User: The target is a DUF3343 domain-containing protein from Eubacteriales.

Target sequence: MKYIATFYTHFGAFSFHKRLERLGDKSVKLIAAPRKISVSCGTAVSFSQDFAAETMADEDTEAVYLVTDDGFTLIYHNE

Starting antibody Fv, numbered sequentially along each chain: VH: QVQLQESGPGLVKPSETLSLTCTVSGFSLGIENFHWVRQAPGKGLEWLGVIDTEGVTMYNTPFTSRLTISVDTSKNQFSLKLSSVTAADTAVYYCARWEGGYFPHWGQGTLVTVSS VL: EIVLTQSPDFQSVTPKEKVTITCRASQSVGTGLHWYQQKPDQSPKLLIKHASTLQSGIPSRFSGSGSGTDFTLTINSLEAEDAATYYCQQFASSPATFGQGTKLEIK

Predicted complex (target, then binder):
Amino acid sequence: MKYIATFYTHFGAFSFHKRLERLGDKSVKLIAAPRKISVSCGTAVSFSQDFAAETMADEDTEAVYLVTDDGFTLIYHNE
Amino acid sequence: QVQLQESGPGLVKPSETLSLTCTVSGFSLGIENFHWVRQAPGKGLEWLGVIDTEGVTMYNTPFTSRLTISVDTSKNQFSLKLSSVTAADTAVYYCARWEGGYFPHWGQGTLVTVSS
Amino acid sequence: EIVLTQSPDFQSVTPKEKVTITCRASQSVGTGLHWYQQKPDQSPKLLIKHASTLQSGIPSRFSGSGSGTDFTLTINSLEAEDAATYYCQQFASSPATFGQGTKLEIK
Repeated sequence: MKYIATFYTHFGAFSFHKRLERLGDKSVKLIAAPRKISVSCGTAVSFSQDFAAETMADEDTEAVYLVTDDGFTLIYHNE
Repeated sequence: QVQLQESGPGLVKPSETLSLTCTVSGFSLGIENFHWVRQAPGKGLEWLGVIDTEGVTMYNTPFTSRLTISVDTSKNQFSLKLSSVTAADTAVYYCARWEGGYFPHWGQGTLVTVSS
Repeated sequence: EIVLTQSPDFQSVTPKEKVTITCRASQSVGTGLHWYQQKPDQSPKLLIKHASTLQSGIPSRFSGSGSGTDFTLTINSLEAEDAATYYCQQFASSPATFGQGTKLEIK
């Protein structure tokens, strides 16, 4: 499965990318945020590991989407 | 509630290294990030850099060759070293905790004077 | 780097008046613009987050508005304790940057 995380800041994206590399996700990439997603920061992260908020999200993680054939399904949003 | 306190020498000689520690209480259980911001006397605020609890850093461009930020989670501390200081580095130095792009928590600040 | 330019640099104001301070970003920051108050010898204090959201514990006479590049902080009936320097801040794009500050003094 493929996911996209969005962030409030570029550092948030950078930190999340490093974290998932450390966790062994070899597909993780910094990307431009898709146009259909409203974002605070234009840098996002695509990844393949199943999302687990307890180990992957921080205060800077804005939202996480599951990529589907039809678009994007919101699965996590920072309150 | 998170509390932050800066400590370190108030006087540093030119060409030497400025070294400060921020002690944090009320650490949350997740991944956190902490920032250094400084303010020269009578001037505005200048962001220096950030570190997360996993040791990932990002520095403001003018400081990349002189600045080191580190964290010791066993002591709830993070630190700043700024090498080769000049009078231009005289400032109040703040540590701050961030939430979603803004800073709700600041230390008291500590004045560091660079003088012969 | 996103430059934040505040206006005015300085304003001498009478209590009870409405005060408006502006912040203009050199590039869009969406709503990722935040406002701080700083009194002499004190740390900055967060007033407004995400352009318009009042921080808990801040008096309702403070408000913020704007999006994109143009933002406003309003003090709707100035009190003597509001004499301070005000800063806007963004971190939507690295590095984090602050405006140059706006100093308010009481007449």

Every structure and binding outcome discussed here is a computational prediction, not a measurement.

What happens with tyrosine in place of heavy-chain Val50 and aspartate in place of heavy-chain Glu54?

Expert: Predicted binding is much weaker. Val50 originally rests against target Phe11, while Glu54 forms salt bridges with target Arg19 and Arg22. The variant cannot be placed reliably on the target, so its contacts are unknown. A bulky tyrosine may crowd Phe11, although this step does not separate the mutations. The starting design remains the current lead.

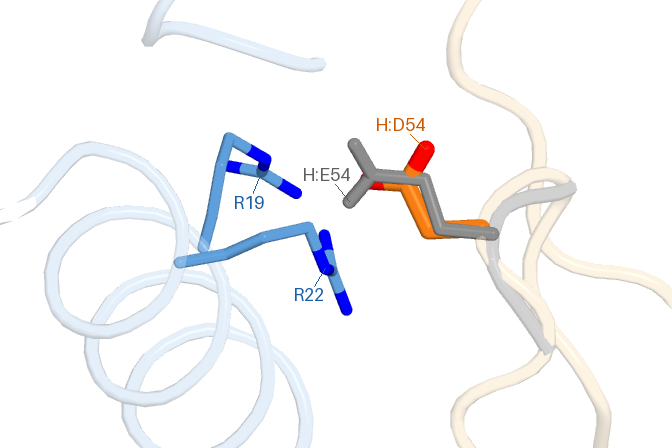
Aspartate (orange) in place of heavy-chain Glu54 (gray), overlaid on the earlier pose, with target Arg19 and Arg22 in blue. Dashes in these pictures mark polar contacts in a single prediction; the text follows the consensus of the predictions, so the two can differ.

User: What about the same aspartate in place of heavy-chain Glu54, now with methionine in place of heavy-chain Gly100?

Expert: Predicted binding is essentially unchanged, and neither mutation is kept. Aspartate preserves both salt bridges despite its shorter reach. Methionine settles against target Tyr8, where glycine only grazes Tyr8 and Glu59. Since aspartate is tolerated here, tyrosine is the likelier cause of the previous loss.

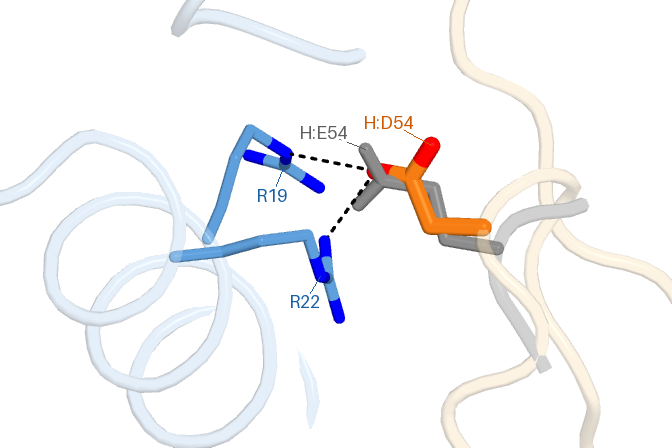
Aspartate in place of heavy-chain Glu54, beside target Arg19 and Arg22.

User: And phenylalanine in place of heavy-chain Met58, with lysine in place of heavy-chain Gly100?

Expert: The predicted effect is neutral, so the current lead stands. Lysine lies against target Tyr8 and forms a salt bridge with target Glu79. However, Met58 touches target Phe11 and Phe14, whereas phenylalanine reaches only Phe11. Heavy-chain Asp52 also loses its Phe11 contact, and heavy-chain Glu32 no longer sits near the like charge of target Glu59. Favorable and unfavorable changes may cancel.

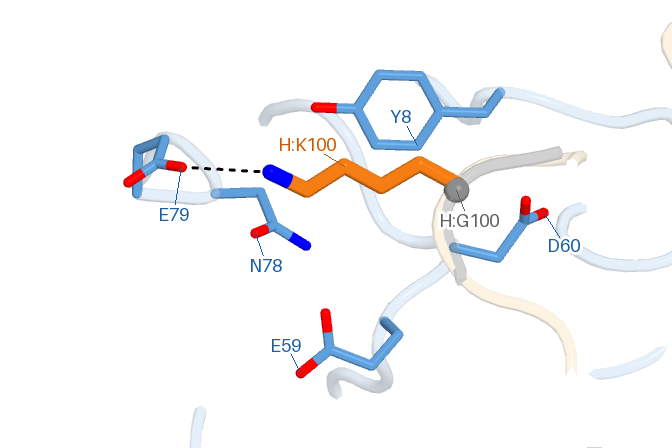
Lysine in place of heavy-chain Gly100, with target Tyr8, Glu59, Asp60, Asn78 and Glu79.

User: How does phenylalanine in place of heavy-chain Gly101 fare?

Expert: It brings a large predicted loss and is dropped. Glycine lightly brushes target Tyr8 and Thr9, and the variant has no dependable binding arrangement. There may be no room for a ring, or this CDR-H3 loop may need a backbone shape that glycine adopts more easily.

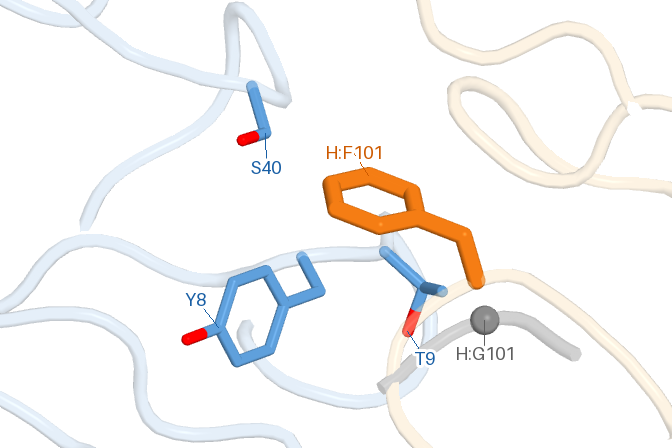
Phenylalanine in place of heavy-chain Gly101, near target Tyr8, Thr9 and Ser40.

User: What does proline in place of heavy-chain Glu32 do?

Expert: The modelled interaction stays about as strong. Proline removes a negative charge near target Glu59 and makes only glancing contact there, while heavy-chain Ser28 gains a hydrogen bond to Glu59. These changes look helpful, so the contacts do not explain the flat result. Proline is not carried forward.

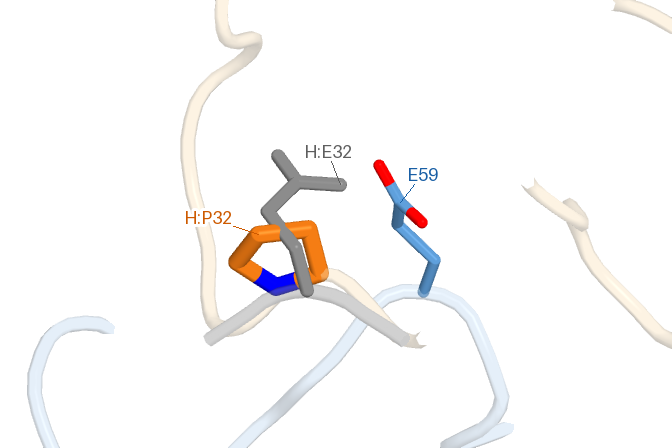
Proline in place of heavy-chain Glu32, beside target Glu59.

User: Suppose the step is asparagine in place of heavy-chain Asp52?

Expert: Predicted binding is stronger, and this variant becomes the current lead. Both side chains touch target Phe11. The hydrogen bond from Asp52 to target Ser15 disappears in this model, as does the close packing of heavy-chain Glu54 against target Arg22, so the contacts alone do not account for the gain. Possibly a neutral amide costs less to bury beside an aromatic ring than a charged carboxylate of similar size.

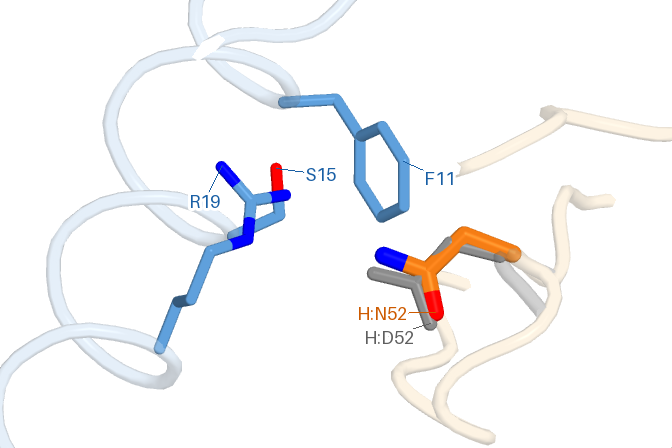
Asparagine in place of heavy-chain Asp52, with target Phe11, Ser15 and Arg19.

User: On that background, what about valine in place of heavy-chain Gly100?

Expert: There is no appreciable predicted change. Valine leans on target Tyr8, where glycine merely skims Tyr8, Glu59 and Asp60. Light-chain Phe91 gains contact with target Phe11, and light-chain Ala92 forms a backbone hydrogen bond with target His10. The added contacts bring no clear advantage, so glycine stays.

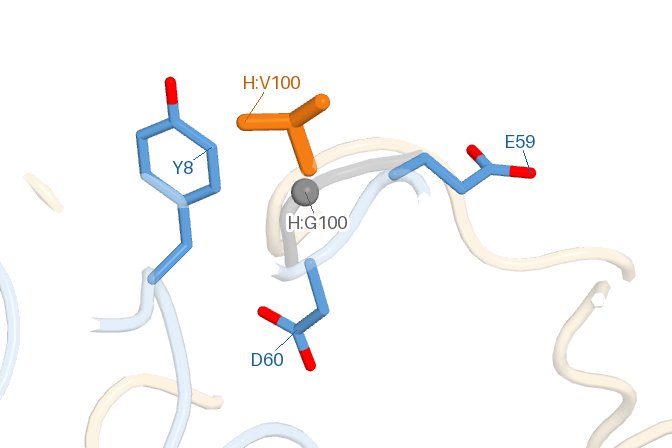
Valine in place of heavy-chain Gly100, near target Tyr8, Glu59 and Asp60.

User: And methionine in place of heavy-chain Asn52?

Expert: The modelled interaction gets far weaker. Asparagine sits against target Phe11, but with methionine the complex cannot be modelled with confidence. Although methionine often suits aromatic neighbors, its length may be too much for this spot. The current lead keeps Asn52.

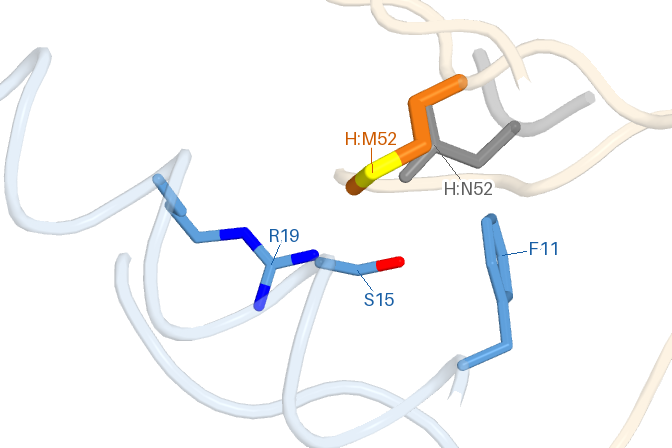
Methionine in place of heavy-chain Asn52, with target Phe11, Ser15 and Arg19.

User: What happens with lysine in place of heavy-chain Gly100 by itself?

Expert: This step gives a predicted gain and joins Asn52 in the current lead. Lysine makes firm contact with target Tyr8, which glycine hardly reaches, while heavy-chain Trp98 loses contact with target Phe11. Valine also reaches Tyr8 without a gain, so lysine's length or its positive charge near the target's acidic residues may matter, though no salt bridge appears here. Its earlier neutral result comes with different residues at heavy-chain positions 52 and 58.

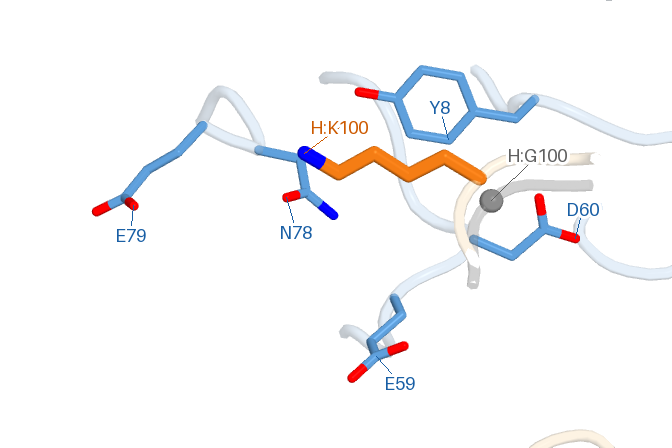
Lysine in place of heavy-chain Gly100, among target Tyr8, Glu59, Asp60, Asn78 and Glu79.

User: How about leucine in place of heavy-chain Met58, with valine in place of light-chain Ala92?

Expert: Predicted binding holds level, and the pair is set aside. Alanine only skirts target Tyr8, Thr9, His10, Ser40 and Cys41, whereas valine nestles against Cys41 and makes a backbone-to-backbone hydrogen bond with His10. Leucine keeps target Phe11 but gives up Phe14, and heavy-chain Asn33 and Asn52 lose their Phe11 contacts. A light-chain benefit may be offset by a looser heavy-chain fit.

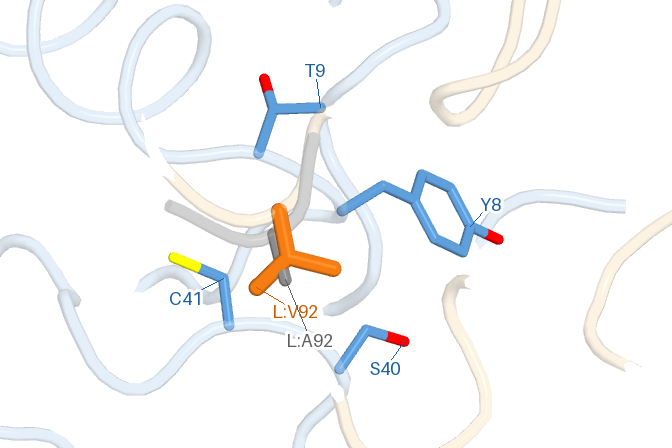
Valine in place of light-chain Ala92, with target Tyr8, Thr9, Ser40 and Cys41.

User: What follows from glutamine in place of heavy-chain Asn52 and leucine in place of heavy-chain Lys100?

Expert: The predicted effect is strongly negative, so neither is adopted. In the current lead, Asn52 meets target Phe11 and Lys100 meets target Tyr8. The variant yields no trustworthy placement to compare. Glutamine lengthens position 52, as methionine does, and leucine removes a possibly useful charge. Either or both could be responsible.

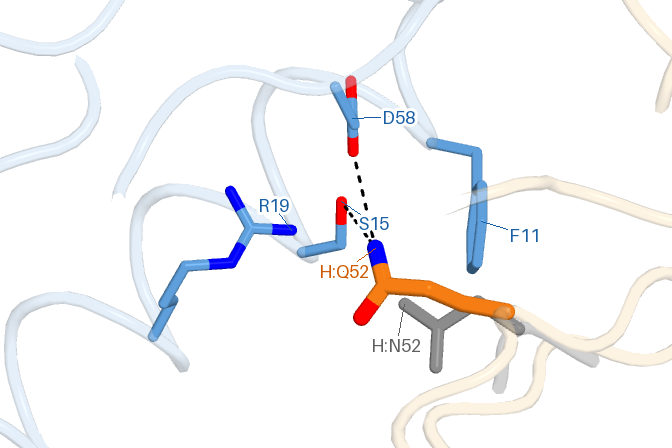
Glutamine in place of heavy-chain Asn52, near target Phe11, Ser15, Arg19 and Asp58.

User: And methionine in place of heavy-chain Asn52, together with valine in place of heavy-chain Met58?

Expert: A large predicted loss results, leaving the current lead as it is. The original residues both touch target Phe11, with Met58 also reaching Phe14, but the variant's position on the target is uncertain. Methionine at 52 is already damaging alone, and a smaller side chain at 58 does not rescue it.

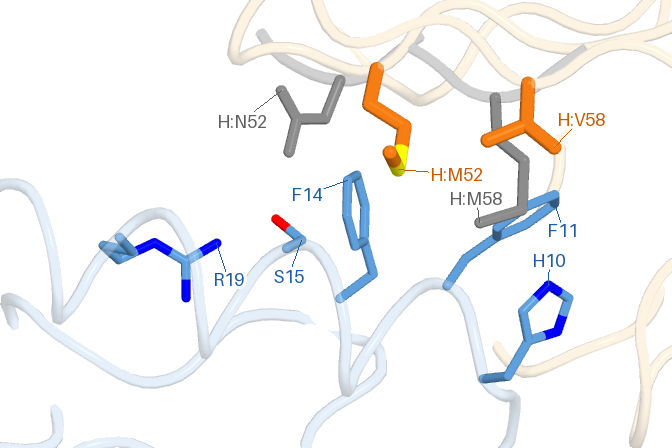
Methionine in place of heavy-chain Asn52 and valine in place of heavy-chain Met58, with target His10, Phe11, Phe14, Ser15 and Arg19.

User: What about threonine in place of heavy-chain Asn52 and tyrosine in place of light-chain Phe91?

Expert: Predicted binding is weaker, and both mutations are discarded. Each position still touches target Phe11, but tyrosine lacks the contact that Phe91 makes with target Thr9, and heavy-chain Asn33 loses Phe11. Threonine's branching or tyrosine's added hydroxyl may disturb the fit, but this step cannot tell which.

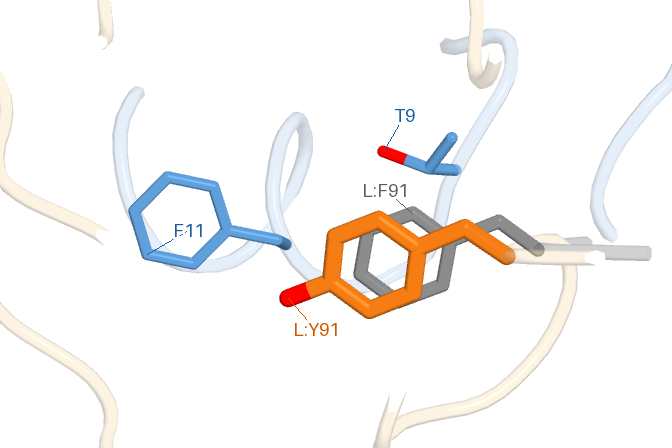
Tyrosine in place of light-chain Phe91, beside target Thr9 and Phe11.

User: How does tryptophan in place of heavy-chain Asn33 turn out?

Expert: The modelled interaction becomes much weaker, so Asn33 stays. Asparagine lies against target Phe11, and no reliable bound structure emerges with tryptophan. Its large double ring probably overfills the space around Phe11, which several antibody side chains already share.

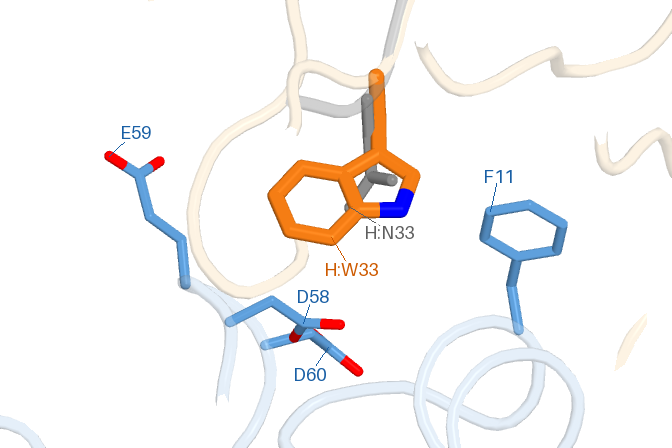
Tryptophan in place of heavy-chain Asn33, with target Phe11, Asp58, Glu59 and Asp60.

User: What do lysine in place of heavy-chain Glu99 and valine in place of light-chain Ala92 do together?

Expert: The predicted effect is positive, and both enter the current lead. Glu99 holds a negative charge near target Glu59, and lysine removes that likely repulsion while making only faint contact. Valine again turns alanine's light touches into packing against target Cys41 and a backbone hydrogen bond with target His10. Both changes are plausible contributors, but neither is tested alone.

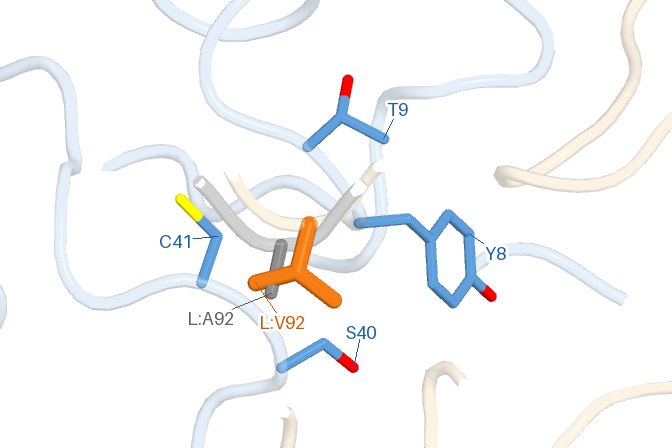
Valine in place of light-chain Ala92, near target Tyr8, Thr9, Ser40 and Cys41.

User: And arginine in place of heavy-chain Glu32, with serine in place of heavy-chain Trp98?

Expert: The pair gives a large predicted gain and is carried into the current lead. Glu32 has no consistent target contact at this stage, whereas arginine lies along target Glu59. Serine gives up tryptophan's contacts with target Thr9 and Asp60 and only grazes Glu59. Meanwhile, heavy-chain Lys99 closes against Glu59, and both heavy-chain Asn33 and the backbone of heavy-chain Lys100 gain hydrogen bonds to Asp60. Removing the bulky ring may let the loops settle against this acidic stretch, and the charge reversal may help, but their shares are unresolved.

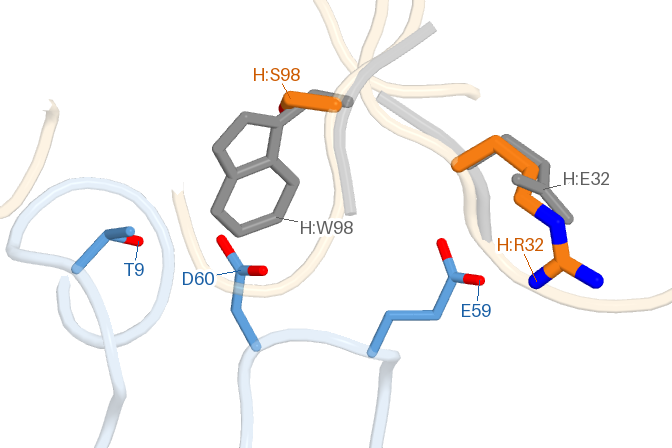
Serine in place of heavy-chain Trp98 and arginine in place of heavy-chain Glu32, with target Thr9, Glu59 and Asp60.

User: What happens with glutamine in place of heavy-chain Arg32?

Expert: Predicted binding is about the same, and the current lead retains arginine. Glutamine has only marginal contact with target Glu59, against which arginine rests. This suggests that the previous gain does not depend on arginine's charge or packing, and owes more to serine at 98, the removal of glutamate at 32, or both.

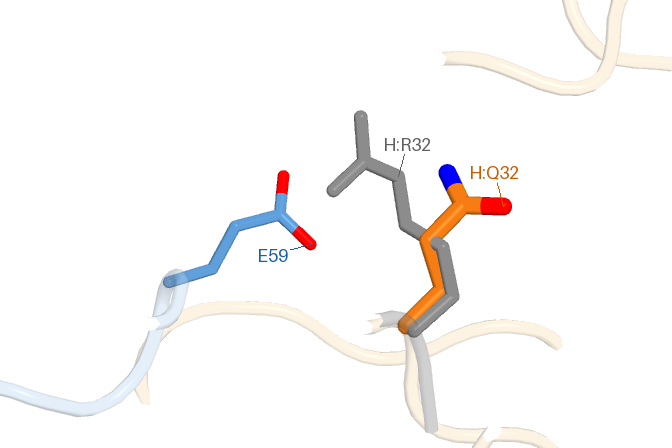
Glutamine in place of heavy-chain Arg32, beside target Glu59.

User: Which design is best overall, and what does this target want from a binder?

Expert: The best design carries heavy-chain Arg32, Asn52, Ser98, Lys99 and Lys100, plus light-chain Val92. Its predicted binding is far stronger than that of the starting design, and its interface is modelled with confidence.

Its sequence is: VH: QVQLQESGPGLVKPSETLSLTCTVSGFSLGIRNFHWVRQAPGKGLEWLGVINTEGVTMYNTPFTSRLTISVDTSKNQFSLKLSSVTAADTAVYYCARSKKGYFPHWGQGTLVTVSS VL: EIVLTQSPDFQSVTPKEKVTITCRASQSVGTGLHWYQQKPDQSPKLLIKHASTLQSGIPSRFSGSGSGTDFTLTINSLEAEDAATYYCQQFVSSPATFGQGTKLEIK

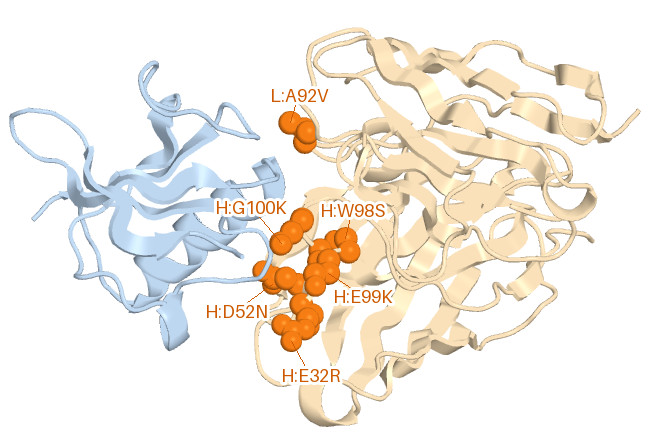
The whole final complex, with the target pale blue, the antibody pale orange and side chains that differ from the start as orange spheres.

The predictions favor a close fit around the target's helical Phe11 and Phe14. Heavy-chain Asn33, Val50 and Asn52 supply compact side chains beside Phe11, hydrophobic heavy-chain Val56 and Met58 span both rings, and light-chain Phe91 covers target Thr9 and Phe11. Asparagine is the preferred residue among those tried at 52, and in the final model it also hydrogen-bonds to target Ser15.

Near target Glu59 and Asp60, they favor neutral or positive heavy-chain residues: Arg97 for a salt bridge, Lys99, a small serine at 98, and arginine or glutamine at 32. Heavy-chain Lys100 adds a long side chain against target Tyr8. Target Arg19 and Arg22 suit an acidic residue at heavy-chain 54, while modest hydrophobic residues fit at heavy-chain Ile31, against target Arg19 and Asp58, and light-chain Val92, against target Cys41.

The predictions argue against large aromatics at heavy-chain 33, 101 and probably 50, and against longer side chains at heavy-chain 52.